The target is a DUF971 family protein from Silvimonas.

Target sequence: MTPQQVVLTAQTLLLDWGDGPLRLTHVQLRAACRCSQCEAARRQGRGQTPAQDIRITRVEPLGHYAVQLVFSDGHDRGIYPWSMLRQLAA

Starting antibody Fv, with heavy (HC) and light (LC) chains each numbered sequentially: VH: QVQLKQSDAELVKPGASVKISCKASGYTYTDPVIHWVKQKPEQGLDWIGYIRFSNDKTKYNEKFKDKVTLTADKSSSTASMHLNSLTSEDSAVYFCKRYDNLPGYWGQGTTLTVSS VL: DILMTQSHKFMSTSVGDRVSITCKASQDDNGVVAWYQQKPGRSPKVLIYSDSIRATGVPDRFTGSGSGTDFTLTISNVQSEDLTDYFCQQNKNGRETFGVGTKLELK

Modelled complex:
């Protein structure tokens, strides 16, 4: 379910489904990436803490159920279901 | 334009129950969530809880969980707050607010006076 | 539960001055802050939401700032109509917590 408002700021992605804004940091979102490359790295013990100055450079909706986030480190493979983002911010 | 019209002031006796209503008009396409807030004279604001019209989902401040029941009637676009077992501590102005176009519109307030 | 503390219940200022009203969260729970203005006998009115975004129709002399636990509403070039009550509000997962308010009054 698509949020009613999405706001990208310098440090955060703000999401709101009408019951209050939820804040997710760019660092948090980069660390939470579930793409196959990031999952494989985690399974191999090579997951890393993102740079603290990581930024989202592009936010692309995918239909009504997810969003693609593109990051300043060039990582563009992250697909984030809205339900995942809502849980992550809880 | 969106408006929230609250019911008139109430004067009630201790131990009674009361219903305060909040009628929304001037609709948007959002799925409205109505929050309720208590303000005692010359004091701050206490959040009571909210209700979502589409599915009647509620969330309550634990302080008010046993005092307050929130309901919504989608057909009349009216949210209601039911307060039970009234005491003088319940005397306050009660606001509804619609959380739409962050952070939304407030009703005019309903003054509740609990007097022996 | 989180507390939102406004350390000054009263602040004195003059028309044309710059004033900063502060609000401190008891812990950094990643909640989102708004600021409200309330005139006597009236409903609160939102000035700033999402920490720093001005609501529609609010003059640009009102600025919200801060992060973590420390948040500030700044009023530049104070006008006579600004001499009223202000309070912060945090929202976390739909739960709201209000500061007790700061009254801005004429020096």
């Amino acid at each position: 379910m698509t949020p009613q408002q999405v706001v990208l700021t310098a440090q955060t992605l703000l999401l709101d489904w009408g019951d209050g804004p939820l804040r997710l940091t760019h660092v948090q979102l980069r660390a939470a990436c579930r793409c196959s490359q990031c999952e494989a790295a985690r399974r191999q013990g090579r997951g890393q803490t993102p740079a603290q100055d990581i930024r989202i450079t592009r936010v692309e909706p995918l239909g009504h159920y997810a969003v693609q986030l593109v990051f300043s480190d060039g990582h563009d493979r992250g697909i984030y279901p809205w339900s995942m983002l809502r849980q992550l911010a809880a | 334009q969106v408006q929230l019209k609250q019911s008139d002031a109430e004067l009630v006796k201790p131990g009674a129950s009361v219903k305060i209503s909040c009628k929304a008009s001037g609709y948007t396409y959002t799925d409205p969530v109505i929050h309720w807030v208590k303000q005692k004279p010359e004091q701050g604001l206490d959040w009571i809880g909210y209700i979502r019209f589409s599915n009647d989902k509620t969330k309550y401040n634990e302080k008010f969980k046993d005092k307050v029941t929130l309901t919504a009637d989608k057909s009349s676009s009216t949210a209601s707050m039911h307060l039970n077992s009234l005491t003088s501590e319940d005397s306050a102005v009660y606001f509804c607010k619609r959380y739409d176009n962050l952070p939304g519109y407030w009703g005019q307030g309903t003054t509740l006076t609990v007097s022996s | 539960d989180i507390l939102m503390t406004q350390s000054h219940k009263f602040m004195s200022t003059s028309v044309g001055d710059r004033v900063s009203i502060t609000c401190k969260a008891s812990q950094d729970d990643n909640g989102v802050v708004a600021w409200y203005q309330q005139k006597p006998g009236r409903s609160p009115k939102v000035l700033i939401y999402s920490d720093s975004i001005r609501a529609t129709g609010v003059p640009d002399r009102f600025t919200g700032s801060g992060s973590g636990t420390d948040f500030t509403l700044t009023i530049s070039n104070v006008q006579s109509e600004d001499l009223t009550d202000y309070f912060c509000q945090q929202n976390k997962n739909g739960r709201e917590t209000f500061g007790v308010g700061t009254k801005l009054e004429l020096k």

All structures and outcomes here are model predictions, not lab measurements.

What HC L102Y + LC G31P does, basically, is boost predicted binding sharply, making it the incumbent. The start has no reliable docking position, and this candidate does. Yet HC Tyr102 in CDR-H3 makes no lasting contact, and LC Pro31 in CDR-L1 only grazes target Arg23. Proline may stiffen its loop, but the contacts don't explain the gain.

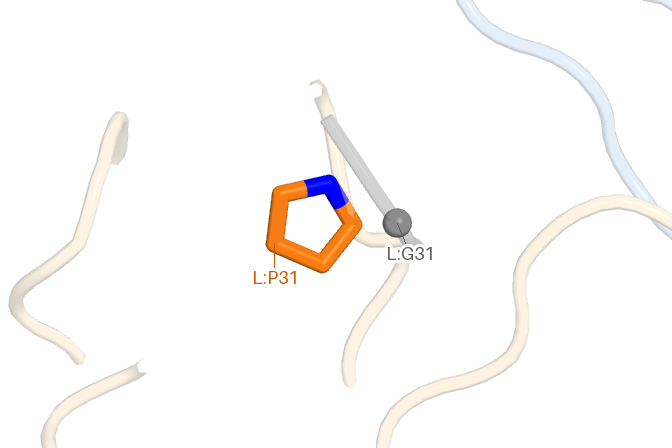
LC G31P, with no target residue near enough to draw; close-ups show old side chains gray, new ones orange and target residues blue. The close-ups each come from a single predicted structure, whose polar contacts are dashed; the discussion ignores those that don't recur across predictions.

Predicted binding verdict, HC Y99F + LC N93Y: much worse, with no dependable pose. In the incumbent, HC Tyr99 (CDR-H3) hydrogen-bonds to target Asp16 and lies along Gly18 to Gly20, while LC Asn93 (CDR-L3) pairs backbones with target Pro21 and touches Leu22. The missing hydroxyl or the added bulk could be responsible.

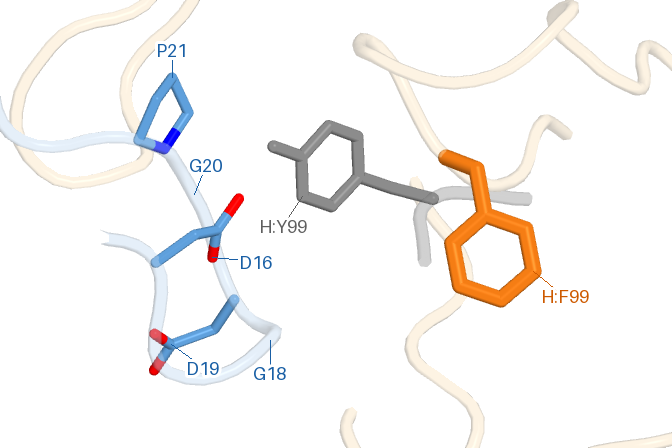
HC Y99F laid onto the earlier pose, beside target Asp16 and Gly18 to Pro21.

Modelling places LC N30G + LC E96D far below the incumbent, without a settled pose. LC Asn30 in CDR-L1 rests on target Arg23 and hydrogen-bonds to its backbone and to Gln28. Glycine has no side chain for that job, and since LC Glu96 has no stable contact, I suspect the glycine more.

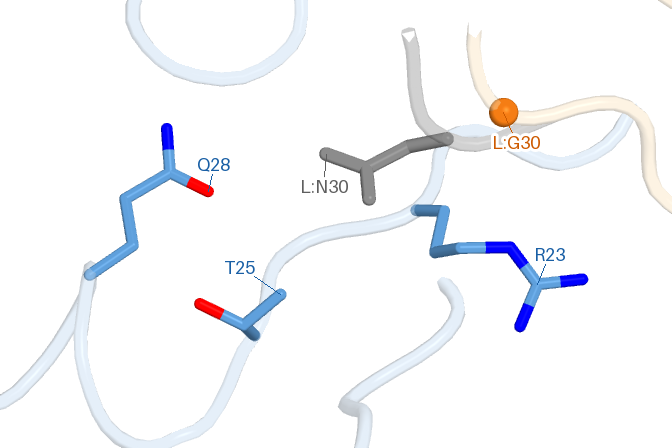
LC N30G with target Arg23, Thr25 and Gln28.

What HC Y50A + LC N91E does is cut predicted binding drastically, leaving the docking uncertain. Alanine removes the CDR-H2 tyrosine that packs against and hydrogen-bonds to target Asp19. Glutamate replaces a CDR-L3 asparagine resting on target Pro21, and its charge may be unwelcome so near Asp19.

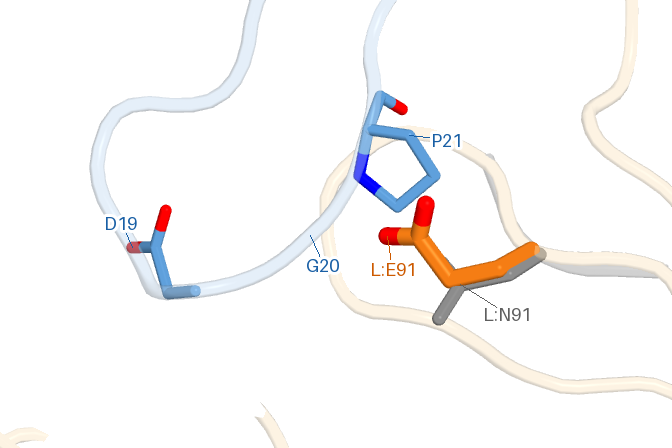
LC N91E laid onto the earlier pose, near target Asp19, Gly20 and Pro21.

The computed verdict on HC Y50I + HC N101Y: much worse, with no trustworthy pose. Isoleucine is greasy and cannot replace the tyrosine's hydrogen bond to target Asp19. Meanwhile HC Asn101 in CDR-H3 sits against target Gln5 and Asp16, where a large ring may not fit.

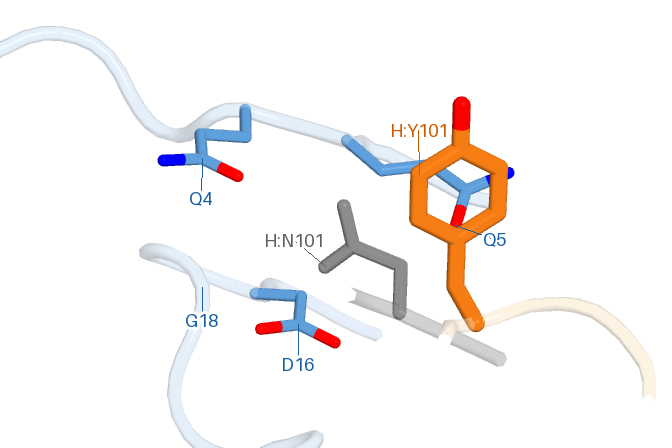
HC N101Y with target Gln4, Gln5, Asp16 and Gly18.

The prediction puts HC Y99L + LC N91T below the incumbent, in a shifted pose. HC Leu99 only brushes the loop that tyrosine covered and loses the bond to target Asp16. LC Thr91 keeps target Pro21 and adds Gly20, but HC Lys57 loses its salt bridge to target Asp19. A looser hold on this loop plausibly explains the drop.

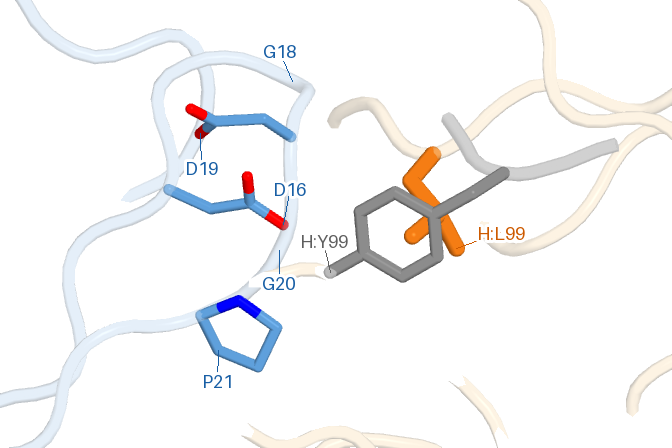
HC Y99L with target Asp16 and Gly18 to Pro21.

What LC N91H + LC N93G does is reduce predicted binding severely, and no convincing pose remains. Both CDR-L3 asparagines meet the target around Pro21. Histidine may crowd that spot, while glycine may loosen the backbone that pairs with it.

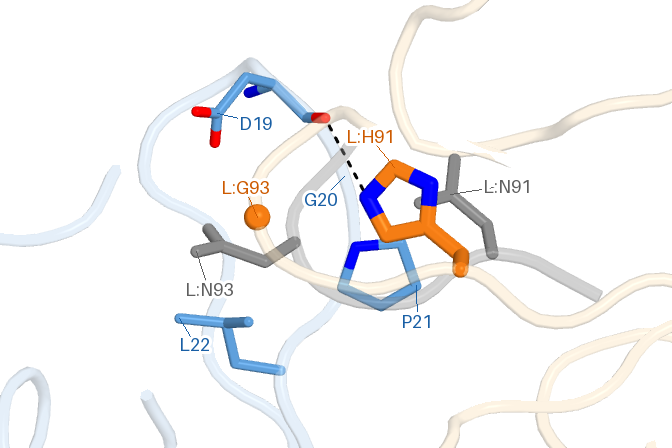
LC N91H + LC N93G with target Asp19 to Leu22.

Modelled binding verdict, HC R52L + HC N101S: much worse, with the docking unresolved. HC Arg52 in CDR-H2 forms a salt bridge with target Asp19 and a hydrogen bond to the Trp17 backbone, and leucine can make neither. Serine also offers less surface to target Gln5 and Asp16.

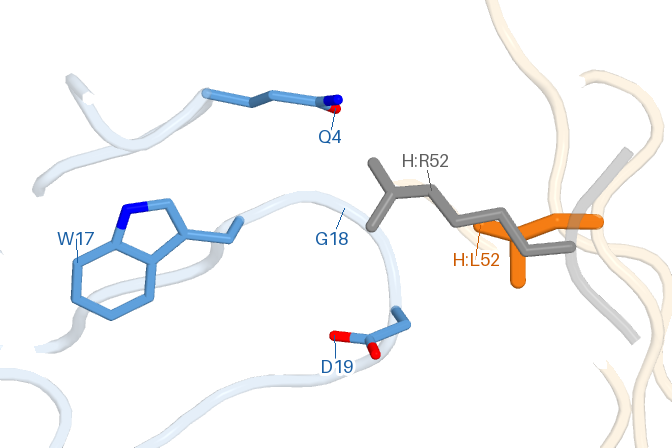
HC R52L with target Gln4, Trp17, Gly18 and Asp19.

Modelling ranks HC K57N + HC P103V above the incumbent, so both mutations carry forward. HC Lys57 in CDR-H2 bridged to target Asp19 but also sat near target Arg86, so asparagine gives up an attraction and a repulsion together. Neither it nor HC Val103 in CDR-H3 holds a steady contact. CDR-H1 now engages, with HC Tyr29 and Asp31 on target Gln4 and HC Val33 on target Gly18, while HC Tyr99 loses its bond to target Asp16. The benefit looks indirect.

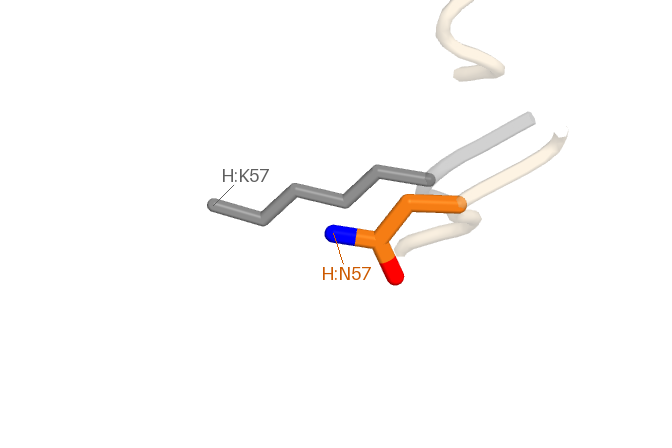
HC K57N, with the old binder laid onto the new pose and no target residue within drawing range.

What HC N101T + LC N30Y does is leave predicted binding about where it was, so the incumbent stays. HC Thr101 touches target Gln5 without asparagine's hydrogen bond, and LC Tyr30 spreads over target Thr12, Arg23 and Thr25. The pose shifts, restoring bonds to target Asp16 and Asp19 but shedding the recent CDR-H1 contacts, apparently an even trade.

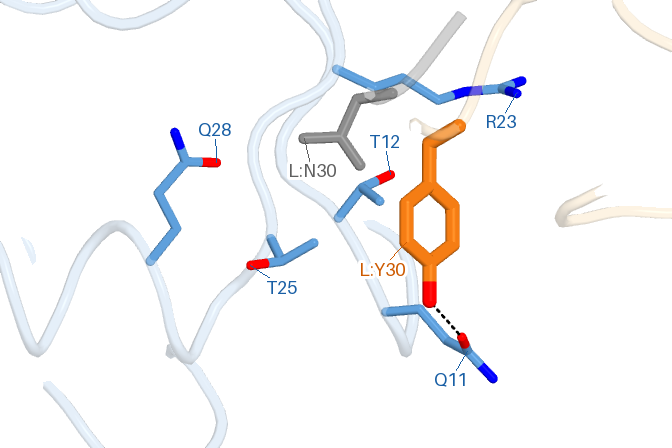
LC N30Y with target Gln11, Thr12, Arg23, Thr25 and Gln28.

Predicted verdict, HC R52M + LC V32N: worse, in a different pose. HC Met52 lands on target Asp16 and Pro21, without arginine's bond to the Trp17 backbone. In CDR-L1, LC Val32 packed on target Pro21 and Arg23, and polar asparagine finds no lasting partner. Either loss could unseat the binder.

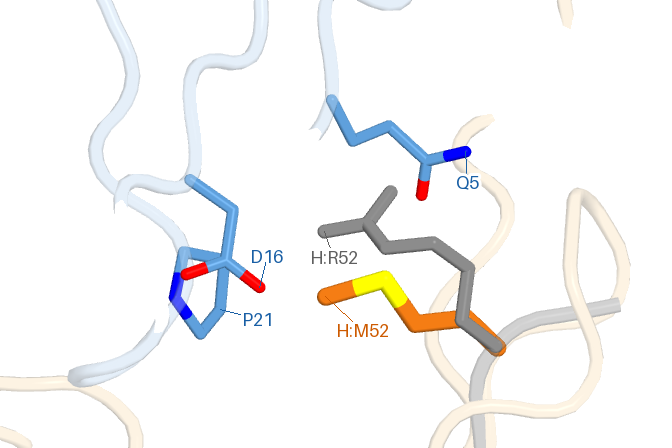
HC R52M with target Gln5, Asp16 and Pro21, the old binder laid onto the new pose.

The calculation places LC K92H + LC E96D above the incumbent, and this candidate takes over. In CDR-L3, histidine skims target Ala89 and Ala90 just as lysine did, and LC Asp96 has no more contact than glutamate. LC Val32 gains target Leu14 while LC Asn91 slips off target Pro21. That nonpolar packing might help, but neither mutation has an obvious direct role.

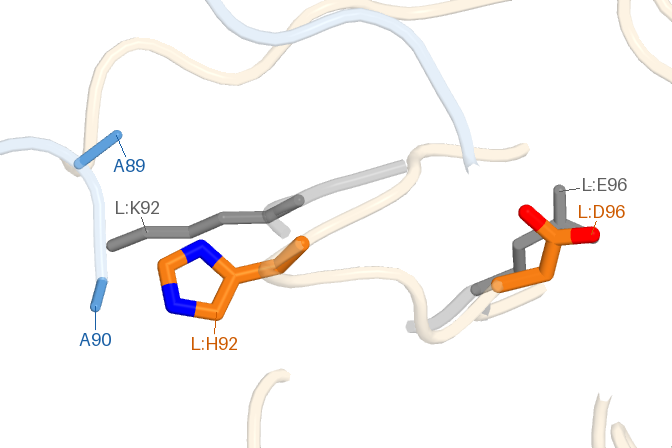
LC K92H + LC E96D with target Ala89 and Ala90.

What HC N101D + LC P31G does is lower predicted binding steeply. HC Asp101 loses the hydrogen bond to target Gln5 and hardly reaches it. LC Gly31 keeps the backbone bond to target Arg23, but its neighbors LC Asn30 and Val32 lose packing on target Arg23 and Leu14, respectively. A floppier CDR-L1 or the new negative charge could be the cause.

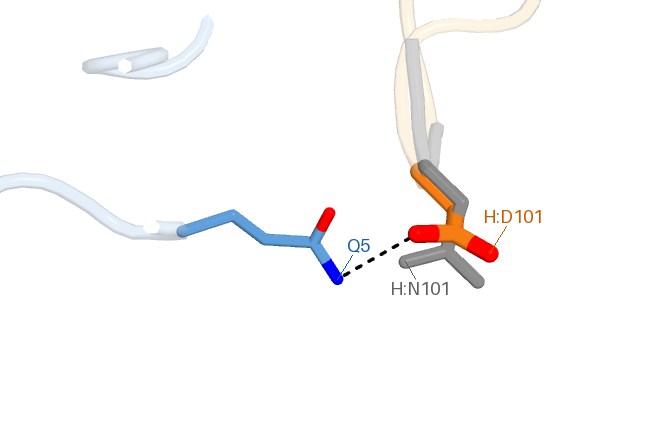
HC N101D with target Gln5.

Computed binding verdict, HC Y29F + HC Y102L: steady, and the incumbent stays. HC Phe29 keeps target Gln4 but loses Gln5. HC Tyr102 by now covers target Gln5, Val7, Leu14 to Asp16 and Pro21, with a hydrogen bond to the Leu14 backbone, whereas leucine touches only Leu14. HC Tyr50 also loses its bond to target Asp19. The contacts don't explain why all this costs so little.

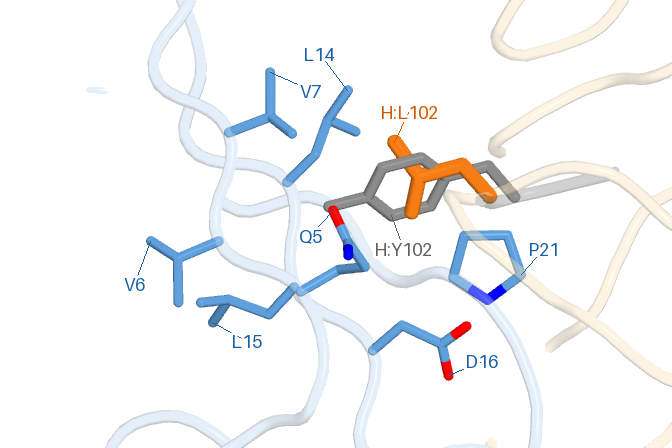
HC Y102L with target Gln5 to Val7, Leu14 to Asp16, and Pro21.

Modelling puts HC Y29R + HC V33Y below the incumbent. HC Arg29 bonds to the backbone of target Gln4 but lets go of Gln5. HC Tyr33 meets target Gly18 and Asp19 as valine did, yet HC Tyr50 and Arg52 lose their bonds to target Asp19 and Trp17. The larger ring may be nudging CDR-H2 away.

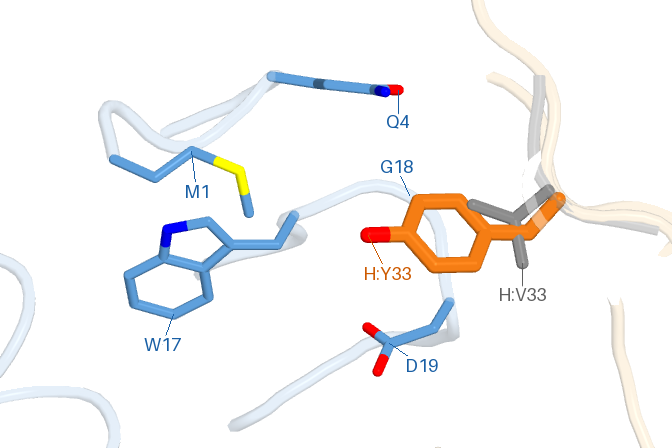
HC V33Y with target Met1, Gln4, Trp17, Gly18 and Asp19.

What HC Y50H + HC Y102V does is weaken predicted binding greatly. HC His50 touches target Asp19 without a hydrogen bond, HC Val102 reaches only target Pro21, and contacts to target Gln5 fall away. Losing that same Asp19 bond was tolerated alongside HC Leu102, so the tyrosine's shape at HC 50, or valine's shorter reach, may matter more.

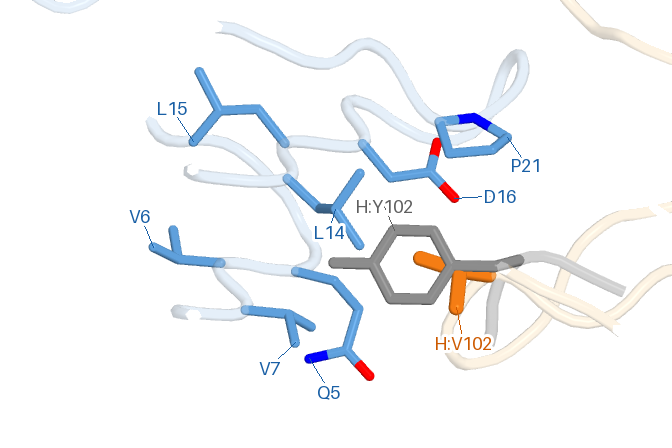
HC Y102V with target Gln5 to Val7, Leu14 to Asp16, and Pro21.

Predicted binding verdict, HC Y29D + HC Y102L: about even, so neither is kept. HC Asp29 merely grazes target Gln4, and HC Leu102 touches only target Gln5. Once more, both tyrosines seem less essential than their contacts suggest.

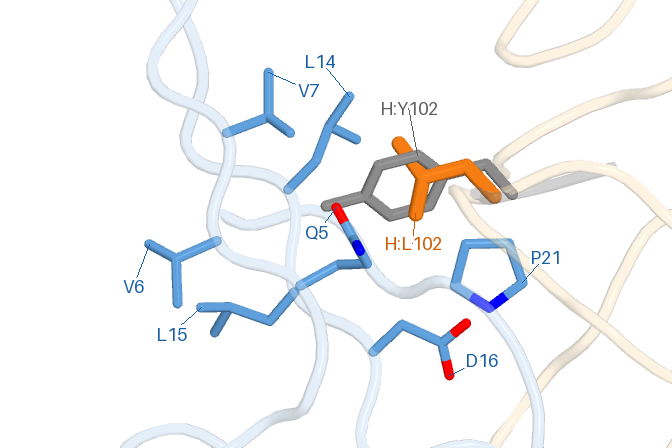
HC Y102L with target Gln5 to Val7, Leu14 to Asp16, and Pro21.

The best design overall carries HC K57N + L102Y + P103V and LC G31P + K92H + E96D. It has a confidently modelled interface and far better predicted binding than the start.

Final sequence: VH: QVQLKQSDAELVKPGASVKISCKASGYTYTDPVIHWVKQKPEQGLDWIGYIRFSNDNTKYNEKFKDKVTLTADKSSSTASMHLNSLTSEDSAVYFCKRYDNYVGYWGQGTTLTVSS VL: DILMTQSHKFMSTSVGDRVSITCKASQDDNPVVAWYQQKPGRSPKVLIYSDSIRATGVPDRFTGSGSGTDFTLTISNVQSEDLTDYFCQQNHNGRDTFGVGTKLELK

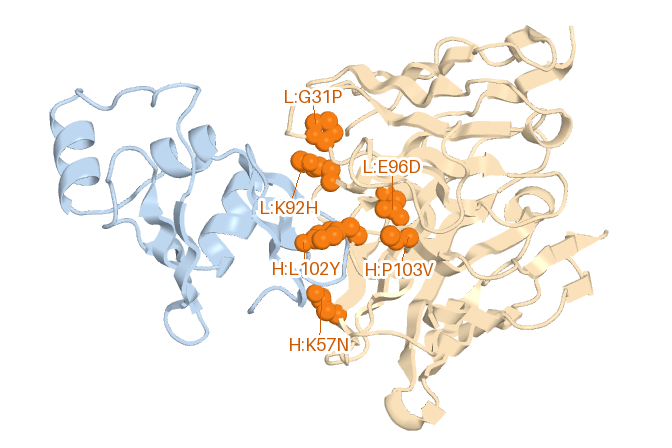
The final complex, with the target pale blue, the binder pale orange and side chains that differ from the start as orange spheres.

The predictions favor a binder that surrounds the target's Trp17 to Pro21 loop, though with every mutation tested in a pair, individual preferences are inferred. Keep tyrosine at HC 50 for target Asp19, tyrosine at HC 99 to lie along the loop, and arginine at HC 52 for the Trp17 backbone. They work alongside compact HC Val33 and the hydrogen bonds from HC His35 and LC Asn91 to the backbone of target Asp19. LC 93 also fares best as asparagine.

On one flank, target Gln5 suits a neutral polar residue at HC 101, asparagine or possibly threonine. HC 102 accepts tyrosine or leucine, and HC 29 is fairly forgiving. On the other flank, target Leu14 and Arg23 suit LC Pro31 and nonpolar LC Val32, with asparagine or tyrosine at LC 30 and a salt bridge from LC Asp51.

The models argue against glycine at LC 30, 31 or 93, acids at HC 101 or LC 91, and extra bulk at HC 33 or 101. Lysine at HC 57, near target Arg86, appears dispensable.